A binder for this site on an Mce-associated membrane protein from Intrasporangiaceae faces a mixed chemical problem. Valines, prolines and tyrosines offer nonpolar surface to cover, but they lie among acidic, basic and amide side chains that are costly to bury without a partner. A 90-residue minibinder was varied against this surface, each variant being built on and compared with the best design so far, called the template. All structures and effects on binding came from computation, and none was tested in the laboratory.

Target sequence: MVSRYYRDSVQGLYDPAKTNPSFFEASSIGSALVDNVNALNAAKAQKARLTGETKLKSVQHVDTDLAKDLKASPPTVPVVTFLVCYDVTGVNVLDRSGKSIVPTSRKATGLRLLGVVNYEYPSPDGWRVAYVQPKADKC

Starting binder sequence: MERRFFSDKLRRATEEDLNYLRSLKRELEESGGSISESSMYRRAFHVMNEISVSELTEEELSLFSSFYKLFRKLYYDEDDDDEYSFFFSR

Computed backbone of the complex, before any changes:
Amino acid sequence: MVSRYYRDSVQGLYDPAKTNPSFFEASSIGSALVDNVNALNAAKAQKARLTGETKLKSVQHVDTDLAKDLKASPPTVPVVTFLVCYDVTGVNVLDRSGKSIVPTSRKATGLRLLGVVNYEYPSPDGWRVAYVQPKADKC
Amino acid sequence: MERRFFSDKLRRATEEDLNYLRSLKRELEESGGSISESSMYRRAFHVMNEISVSELTEEELSLFSSFYKLFRKLYYDEDDDDEYSFFFSR
């Protein structure tokens, strides 16, 4: 799911005018989904688009908690946590005229904690990235 | 082939959900980040995790977006004034 989340987060912005917000629901929910939809709407408004791919330099499993109690208040949902070193050097952002608008100050790598949840556990198709916490500007 | 039961659909937001998020956003604003990140996350993002963002109205999406932007500003020190910032960390 981590790889799919990063792929979808870029691929969904290749042609923003043609992307339905539901495209991101296959790999994200919650705040991660809102972030993707915000980026889509910003790209539509600016008539910008992305090219390339985010590279995952490392994906480290941090924790697994499969407790599920959807009747609890708040509900308890299975979660697997990953520490992800990502690299955006290969991602370009193009304006309406096809010119790159990537600032020279763009941080090439970052470290994030991803919470991947499954409201339909044990179904393997229920995993979604729900939480993305920045940890450092560099891996 | 056995029939498979698919129950992974996100749900529509209710007015109760929206009012809860409005109240929580107000509390977050007033606190200025003094409430712990983990406490605020549990209260807010549980509700958000269940909702289909693709079915939100423009007003509803604006509420979700503004809450999340405030959350990131207070707990992650992220500046959301630049619309291009969403593009550069993907």

The starting binder met the target mainly through its third and fourth helices, the loop between them and its C-terminal tail. Swap positions always refer to the binder.

## Variant 1: position 49

Swapping N to A at position 49 made the modelled interaction much weaker. Binder N49, in the third helix, had rested against target I29 and Y119 and hydrogen-bonded to that tyrosine. Alanine has neither the reach nor the amide for this job, which may explain why the variant could not be placed reliably.

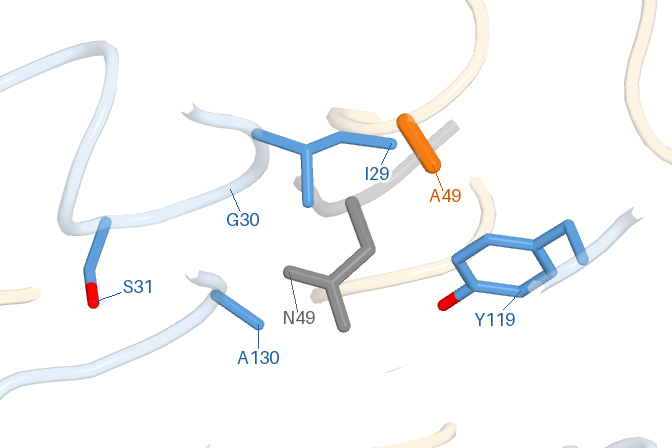
N to A at position 49 near target I29 and Y119, with the old side chain gray, the new one orange and target residues blue. These views use one predicted model apiece and draw its polar contacts as dashes; the text counts only contacts that most of the models share.

## Variant 2: positions 49 and 78

Combining N to A at position 49 with E to L at position 78 was expected to reduce affinity. The alanine only grazed target I29 and Y119, without the hydrogen bond. Binder loop position 78 stayed marginal, brushing target P134 as glutamate and Q133 as leucine, so it offered no obvious replacement for the lost contact.

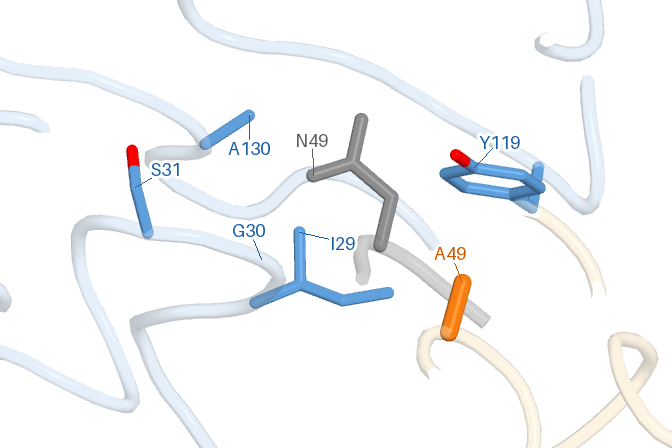
N to A at position 49, with target I29, S31 and Y119.

## Variant 3: positions 41 and 76

With Y to K at position 41 and Y to M at position 76, the modelled interaction got weaker. Both binder tyrosines had engaged a target strand: Y41 lay against Y131, while Y76 hydrogen-bonded to it and covered Q133 and P134. Lysine found no stable partner, and methionine just reached target Q133. Flexible chains probably covered this patch less well than rings, though the swaps were not separated.

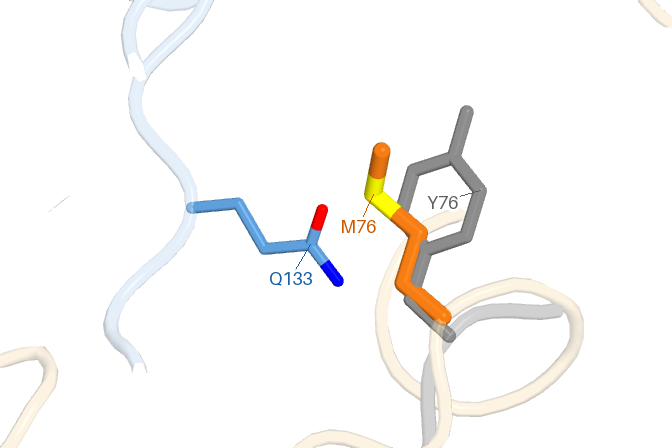
Y to M at position 76 beside target Q133, with the old binder overlaid on the new pose.

## Variant 4: positions 83 and 88

Swapping E to K at position 83 and F to Y at position 88 left predicted affinity about the same. In the binder's tail, lysine gave up glutamate's hydrogen bond to target Q46. Tyrosine kept the ring against target V93, I101 and P103, and its backbone hydrogen-bonded to R106. Either both swaps were tolerated or their effects cancelled.

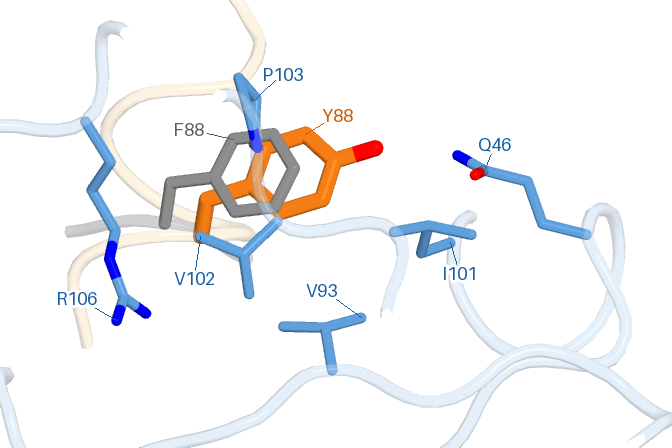
F to Y at position 88 among target V93, I101, P103 and R106.

## Variant 5: position 41

On its own, Y to R at position 41 was expected to reduce affinity. Arginine still lay against target Y131, as its flat, charged end can do with an aromatic ring. Elsewhere, binder F45 left target S31 for Y119, and binder H46 lost target P74. The cost may have come from this resettling of the third helix.

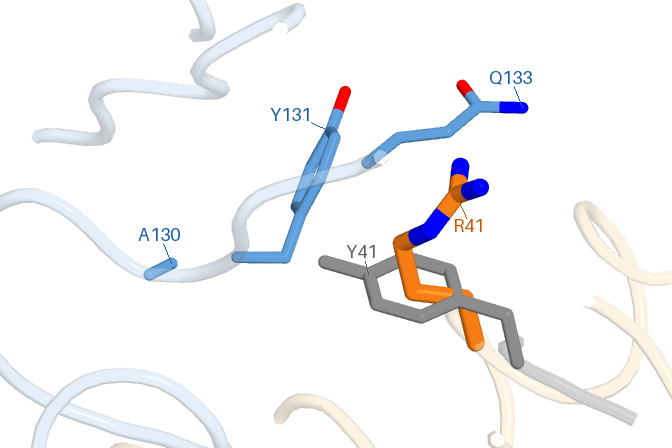
Y to R at position 41 beside target A130, Y131 and Q133.

## Variant 6: position 83

The modelled interaction was essentially unchanged by E to D at position 83. The shorter acid no longer hydrogen-bonded to target Q46, and binder Y84 also let go of that residue, while binder Y68 and F88 gained hydrogen bonds elsewhere. Together with variant 4, this suggested that the glutamate's bond was dispensable.

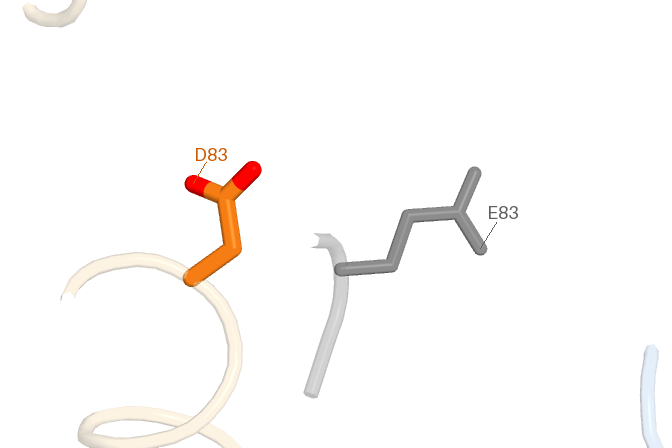
E to D at position 83, with the old binder overlaid on the new pose and no target residue near enough to draw.

## Variant 7: position 89

Swapping S to G at position 89 made the modelled interaction stronger. Serine had hydrogen-bonded to target R112 through both side chain and backbone, whereas glycine only brushed target Y86 and V88, so the local contacts did not explain the gain. Glycine's flexibility may have let the tail and the rest of the binder settle better: binder F6 and H46 gained hydrogen bonds to target E120 and Y119, respectively. This variant became the template.

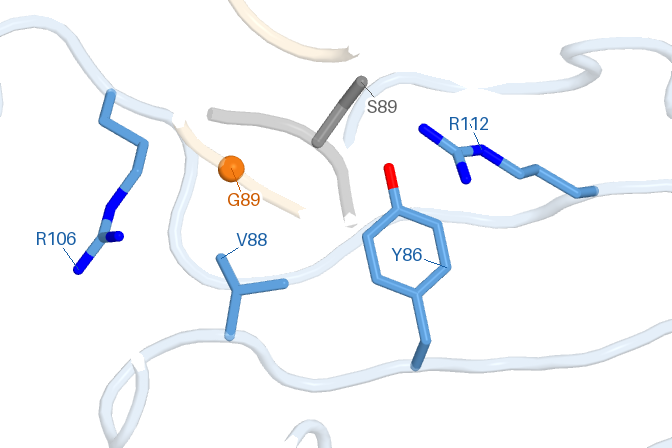
S to G at position 89 near target Y86, V88 and R112.

## Variant 8: positions 46 and 90

Together, H to M at position 46 and R to I at position 90 were expected to reduce affinity sharply. Binder H46 had hydrogen-bonded to target Y119 and the P75 backbone, and binder R90 to target S9 and N36. Neither nonpolar side chain could supply such bonds, and no dependable binding arrangement emerged. Either swap could have been responsible.

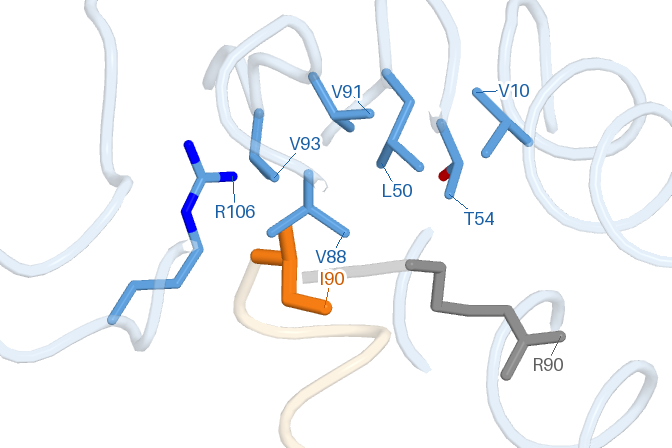
R to I at position 90 near target V10, L50 and T54, with the variant overlaid on the earlier design's pose.

## Variant 9: positions 64 and 90

The modelled interaction became far weaker with F to N at position 64 and R to L at position 90. Binder F64, in the fourth helix, had covered target V34, a nonpolar contact poorly suited to a small amide. Leucine meanwhile removed the terminal arginine's side-chain hydrogen bonds. The binder's placement became uncertain, plausibly for both reasons.

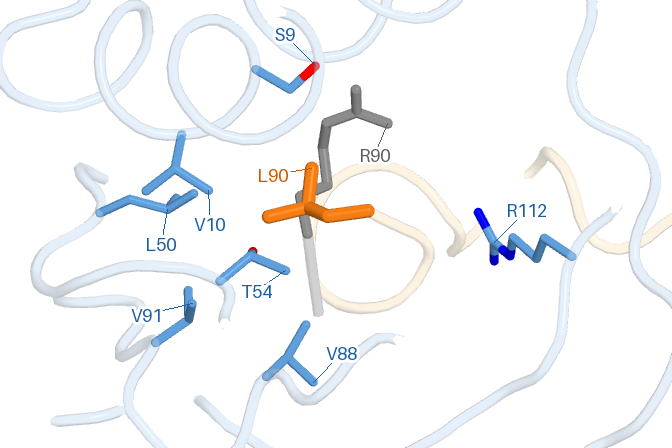
R to L at position 90 near target S9, L50 and T54.

## Variant 10: positions 2 and 68

Swapping E to D at position 2 and Y to W at position 68 greatly weakened the modelled interaction. Binder position 2 had no lasting target contact in either form. Tryptophan still covered target G30, S31 and V34 but lacked tyrosine's hydrogen bond to the S31 backbone. The binder shifted, and its F6 lost target Y119 and E120, perhaps because the larger ring needed more room.

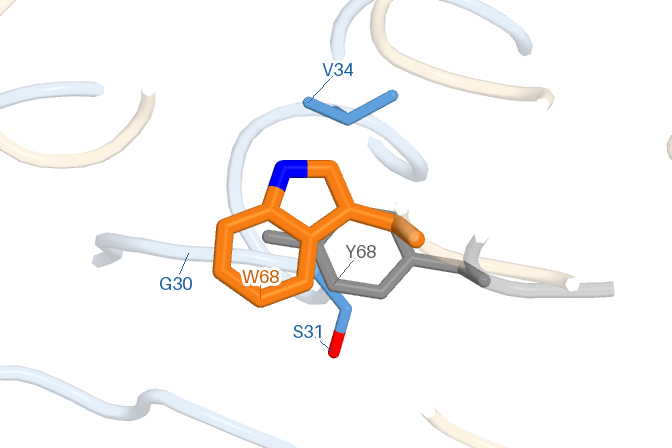
Y to W at position 68 against target G30, S31 and V34.

## Variant 11: positions 51, 53, 68 and 84

A large drop in affinity was predicted for I to V at position 51, V to E at position 53, Y to R at position 68 and Y to F at position 84. Binder I51 had skimmed target L33, and binder Y84 had touched target P103. The other swaps were chemically harsher, putting charges where binder V53 had met target L33 and V37 and binder Y68 had covered target V34. That mismatch was a likely cause, but the model gave no trustworthy complex to inspect.

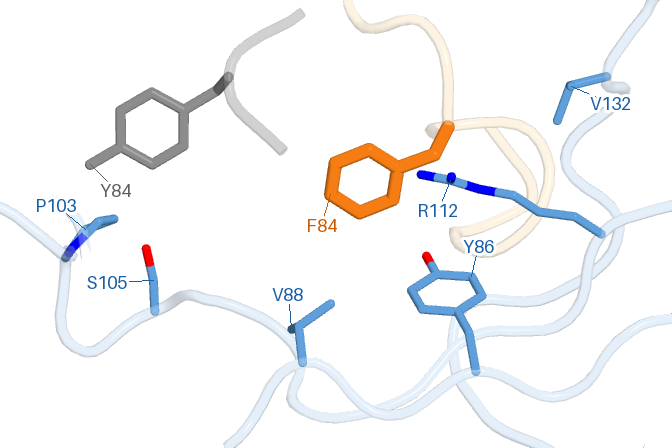
Y to F at position 84 near target Y86, P103 and R112, with the variant overlaid on the earlier design's pose.

## Variant 12: position 46

With H to N at position 46 alone, the modelled interaction got much weaker. In this template, the histidine lay against target P75, V77 and Y119 and hydrogen-bonded to P75 and Y119. Asparagine is also polar, but it may have been too small to sustain that particular arrangement, and no convincing pose was found.

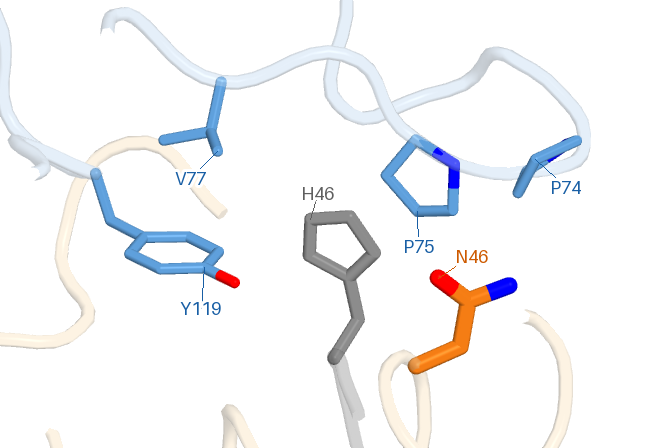
H to N at position 46 near target P74, P75, V77 and Y119, with the variant overlaid on the earlier design's pose.

## Variant 13: positions 2, 39, 61 and 87

Swapping E to L at position 2, S to I at position 39, L to K at position 61 and F to L at position 87 was expected to reduce affinity greatly. Binder E2 had been free of steady contacts, while binder S39 had touched target P74, binder L61 target V34, and binder F87 target A42, A43 and Q46. A charge beside the valine or a smaller side chain over the alanines could have hurt, but the complex was too uncertain to tell.

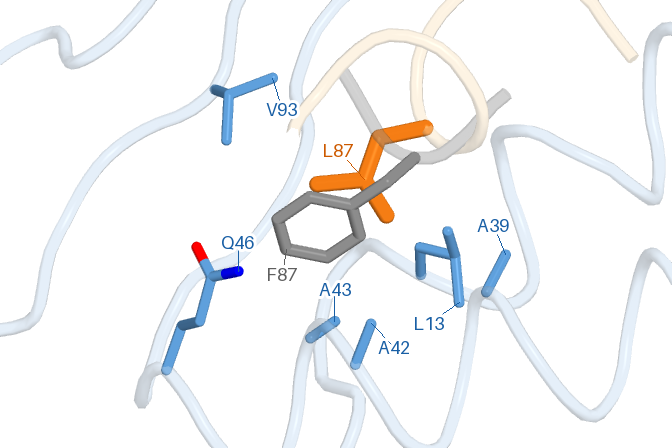
F to L at position 87 near target A42, A43, Q46 and V93.

## Variant 14: positions 2, 7, 41 and 88

The modelled interaction got stronger with E to M at position 2, S to N at position 7, Y to R at position 41 and F to Q at position 88. Binder M2 stayed clear of the target, and binder N7 traded serine's backbone bond to target E120 for a light touch on E25. Binder R41 reached target Y131, which the tyrosine had ceased to hold. Binder Q88 left target V93, I101 and P103, but the binder shifted and its F87 covered V93 and P103.

No single swap could be credited, especially as R41 alone had lowered predicted affinity in an earlier template. All four were carried into the new template.

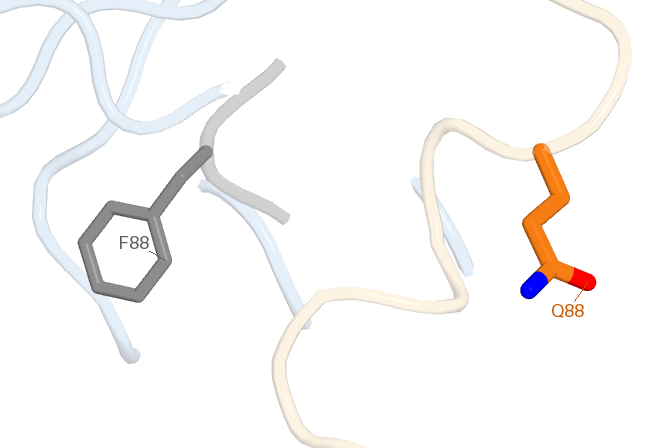
F to Q at position 88, with the old binder overlaid on the new pose and no target residue near enough to draw.

## Variant 15: position 49

Made in this template, N to A at position 49 was expected to reduce affinity steeply. Alanine still touched target Y119 but lost the hydrogen bond and the contact with target I29. The same result across different templates suggested that the asparagine's amide and reach were lasting requirements.

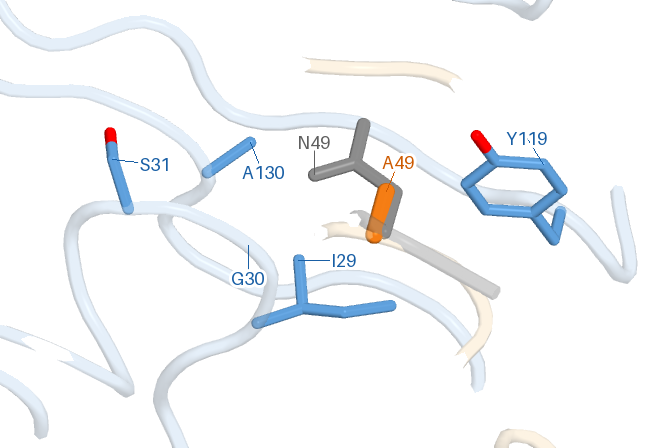
N to A at position 49, shown with target I29, G30 and Y119.

## Variant 16: positions 46, 54, 87 and 90

Combining H to N at position 46, S to P at position 54, F to P at position 87 and R to N at position 90 made the modelled interaction far weaker. Binder N46 kept target P74 but not P75, and binder P54 lacked serine's hydrogen bond to target E25. Binder position 87 moved from target V93, P103 and R106 to S9, L13 and L50. Binder N90 lost arginine's salt bridge to target D35 and hydrogen bond to N36. The lost polar pairings and rearranged tail probably shared the cost.

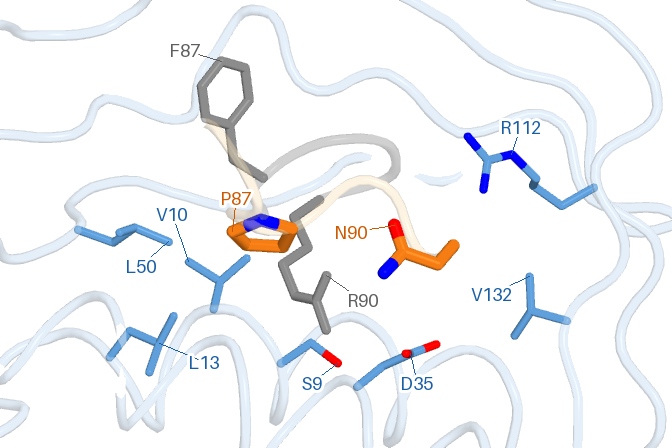
R to N at position 90 and F to P at position 87 near target S9, L13, D35 and L50, with the old binder overlaid on the new pose.

## Variant 17: positions 45 and 46

Swapping F to E at position 45 and H to N at position 46 was expected to enhance affinity. Binder F45 had lain against target S31 and Y131, whereas glutamate only grazed Y119 and Y131, and binder N46 retained just target P74. These thinner contacts did not explain the gain, although binder Y68 picked up target V34 and binder R90 a hydrogen bond to the target D35 backbone. Unlike in variant 12, the histidine being replaced had no hydrogen bond to target Y119, which may have made it easier to lose. Both swaps were kept.

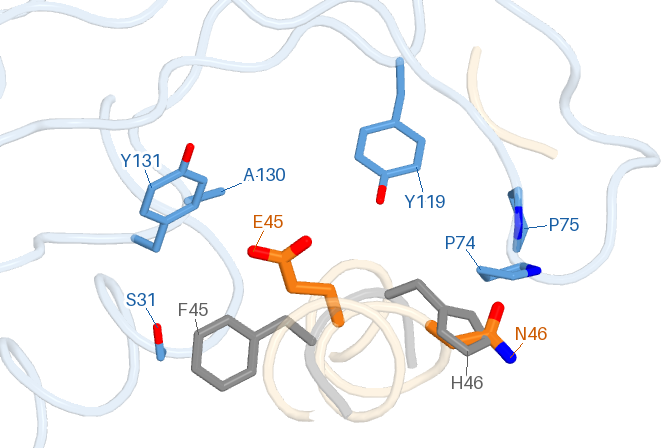
H to N at position 46 and F to E at position 45 near target S31, P74, Y119 and Y131.

## What the target wants from a binder

Variant 17 was the best design overall, with a confidently modelled interface and a predicted interaction far stronger than the starting binder's. It carried M2, N7, R41, E45, N46, Q88 and G89.

Final binder sequence: MMRRFFNDKLRRATEEDLNYLRSLKRELEESGGSISESSMRRRAENVMNEISVSELTEEELSLFSSFYKLFRKLYYDEDDDDEYSFFQGR

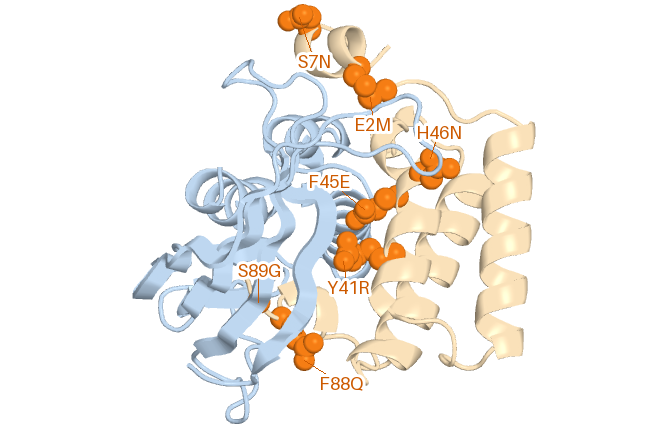
The whole final complex, with the target pale blue, the binder pale orange and side chains that differ from the start as orange spheres.

The predictions most clearly favored asparagine at binder position 49, against target I29 and Y119, and glycine over serine at position 89. They also favored arginine at position 90, beside target D35 and N36, although its replacements always came with other swaps. Binder S52 and S54 supplied hydroxyls to target E25.

Between these polar sites, the favored designs kept nonpolar binder V53, L61 and F64 over target L33, V34 and V37, with binder Y68 alongside. Binder Y76 covered target Q133 and P134, and binder F86 and F87 covered the surface around target A42 and V93. Binder position 83 appeared tolerant, while the value of swaps at 41 and 46 depended on the surrounding sequence.

The predictions argued against trimming binder N49 to alanine and, less directly, against removing binder R90, enlarging binder Y68 to tryptophan, or placing charged or polar side chains over the target's leucine and valine patch.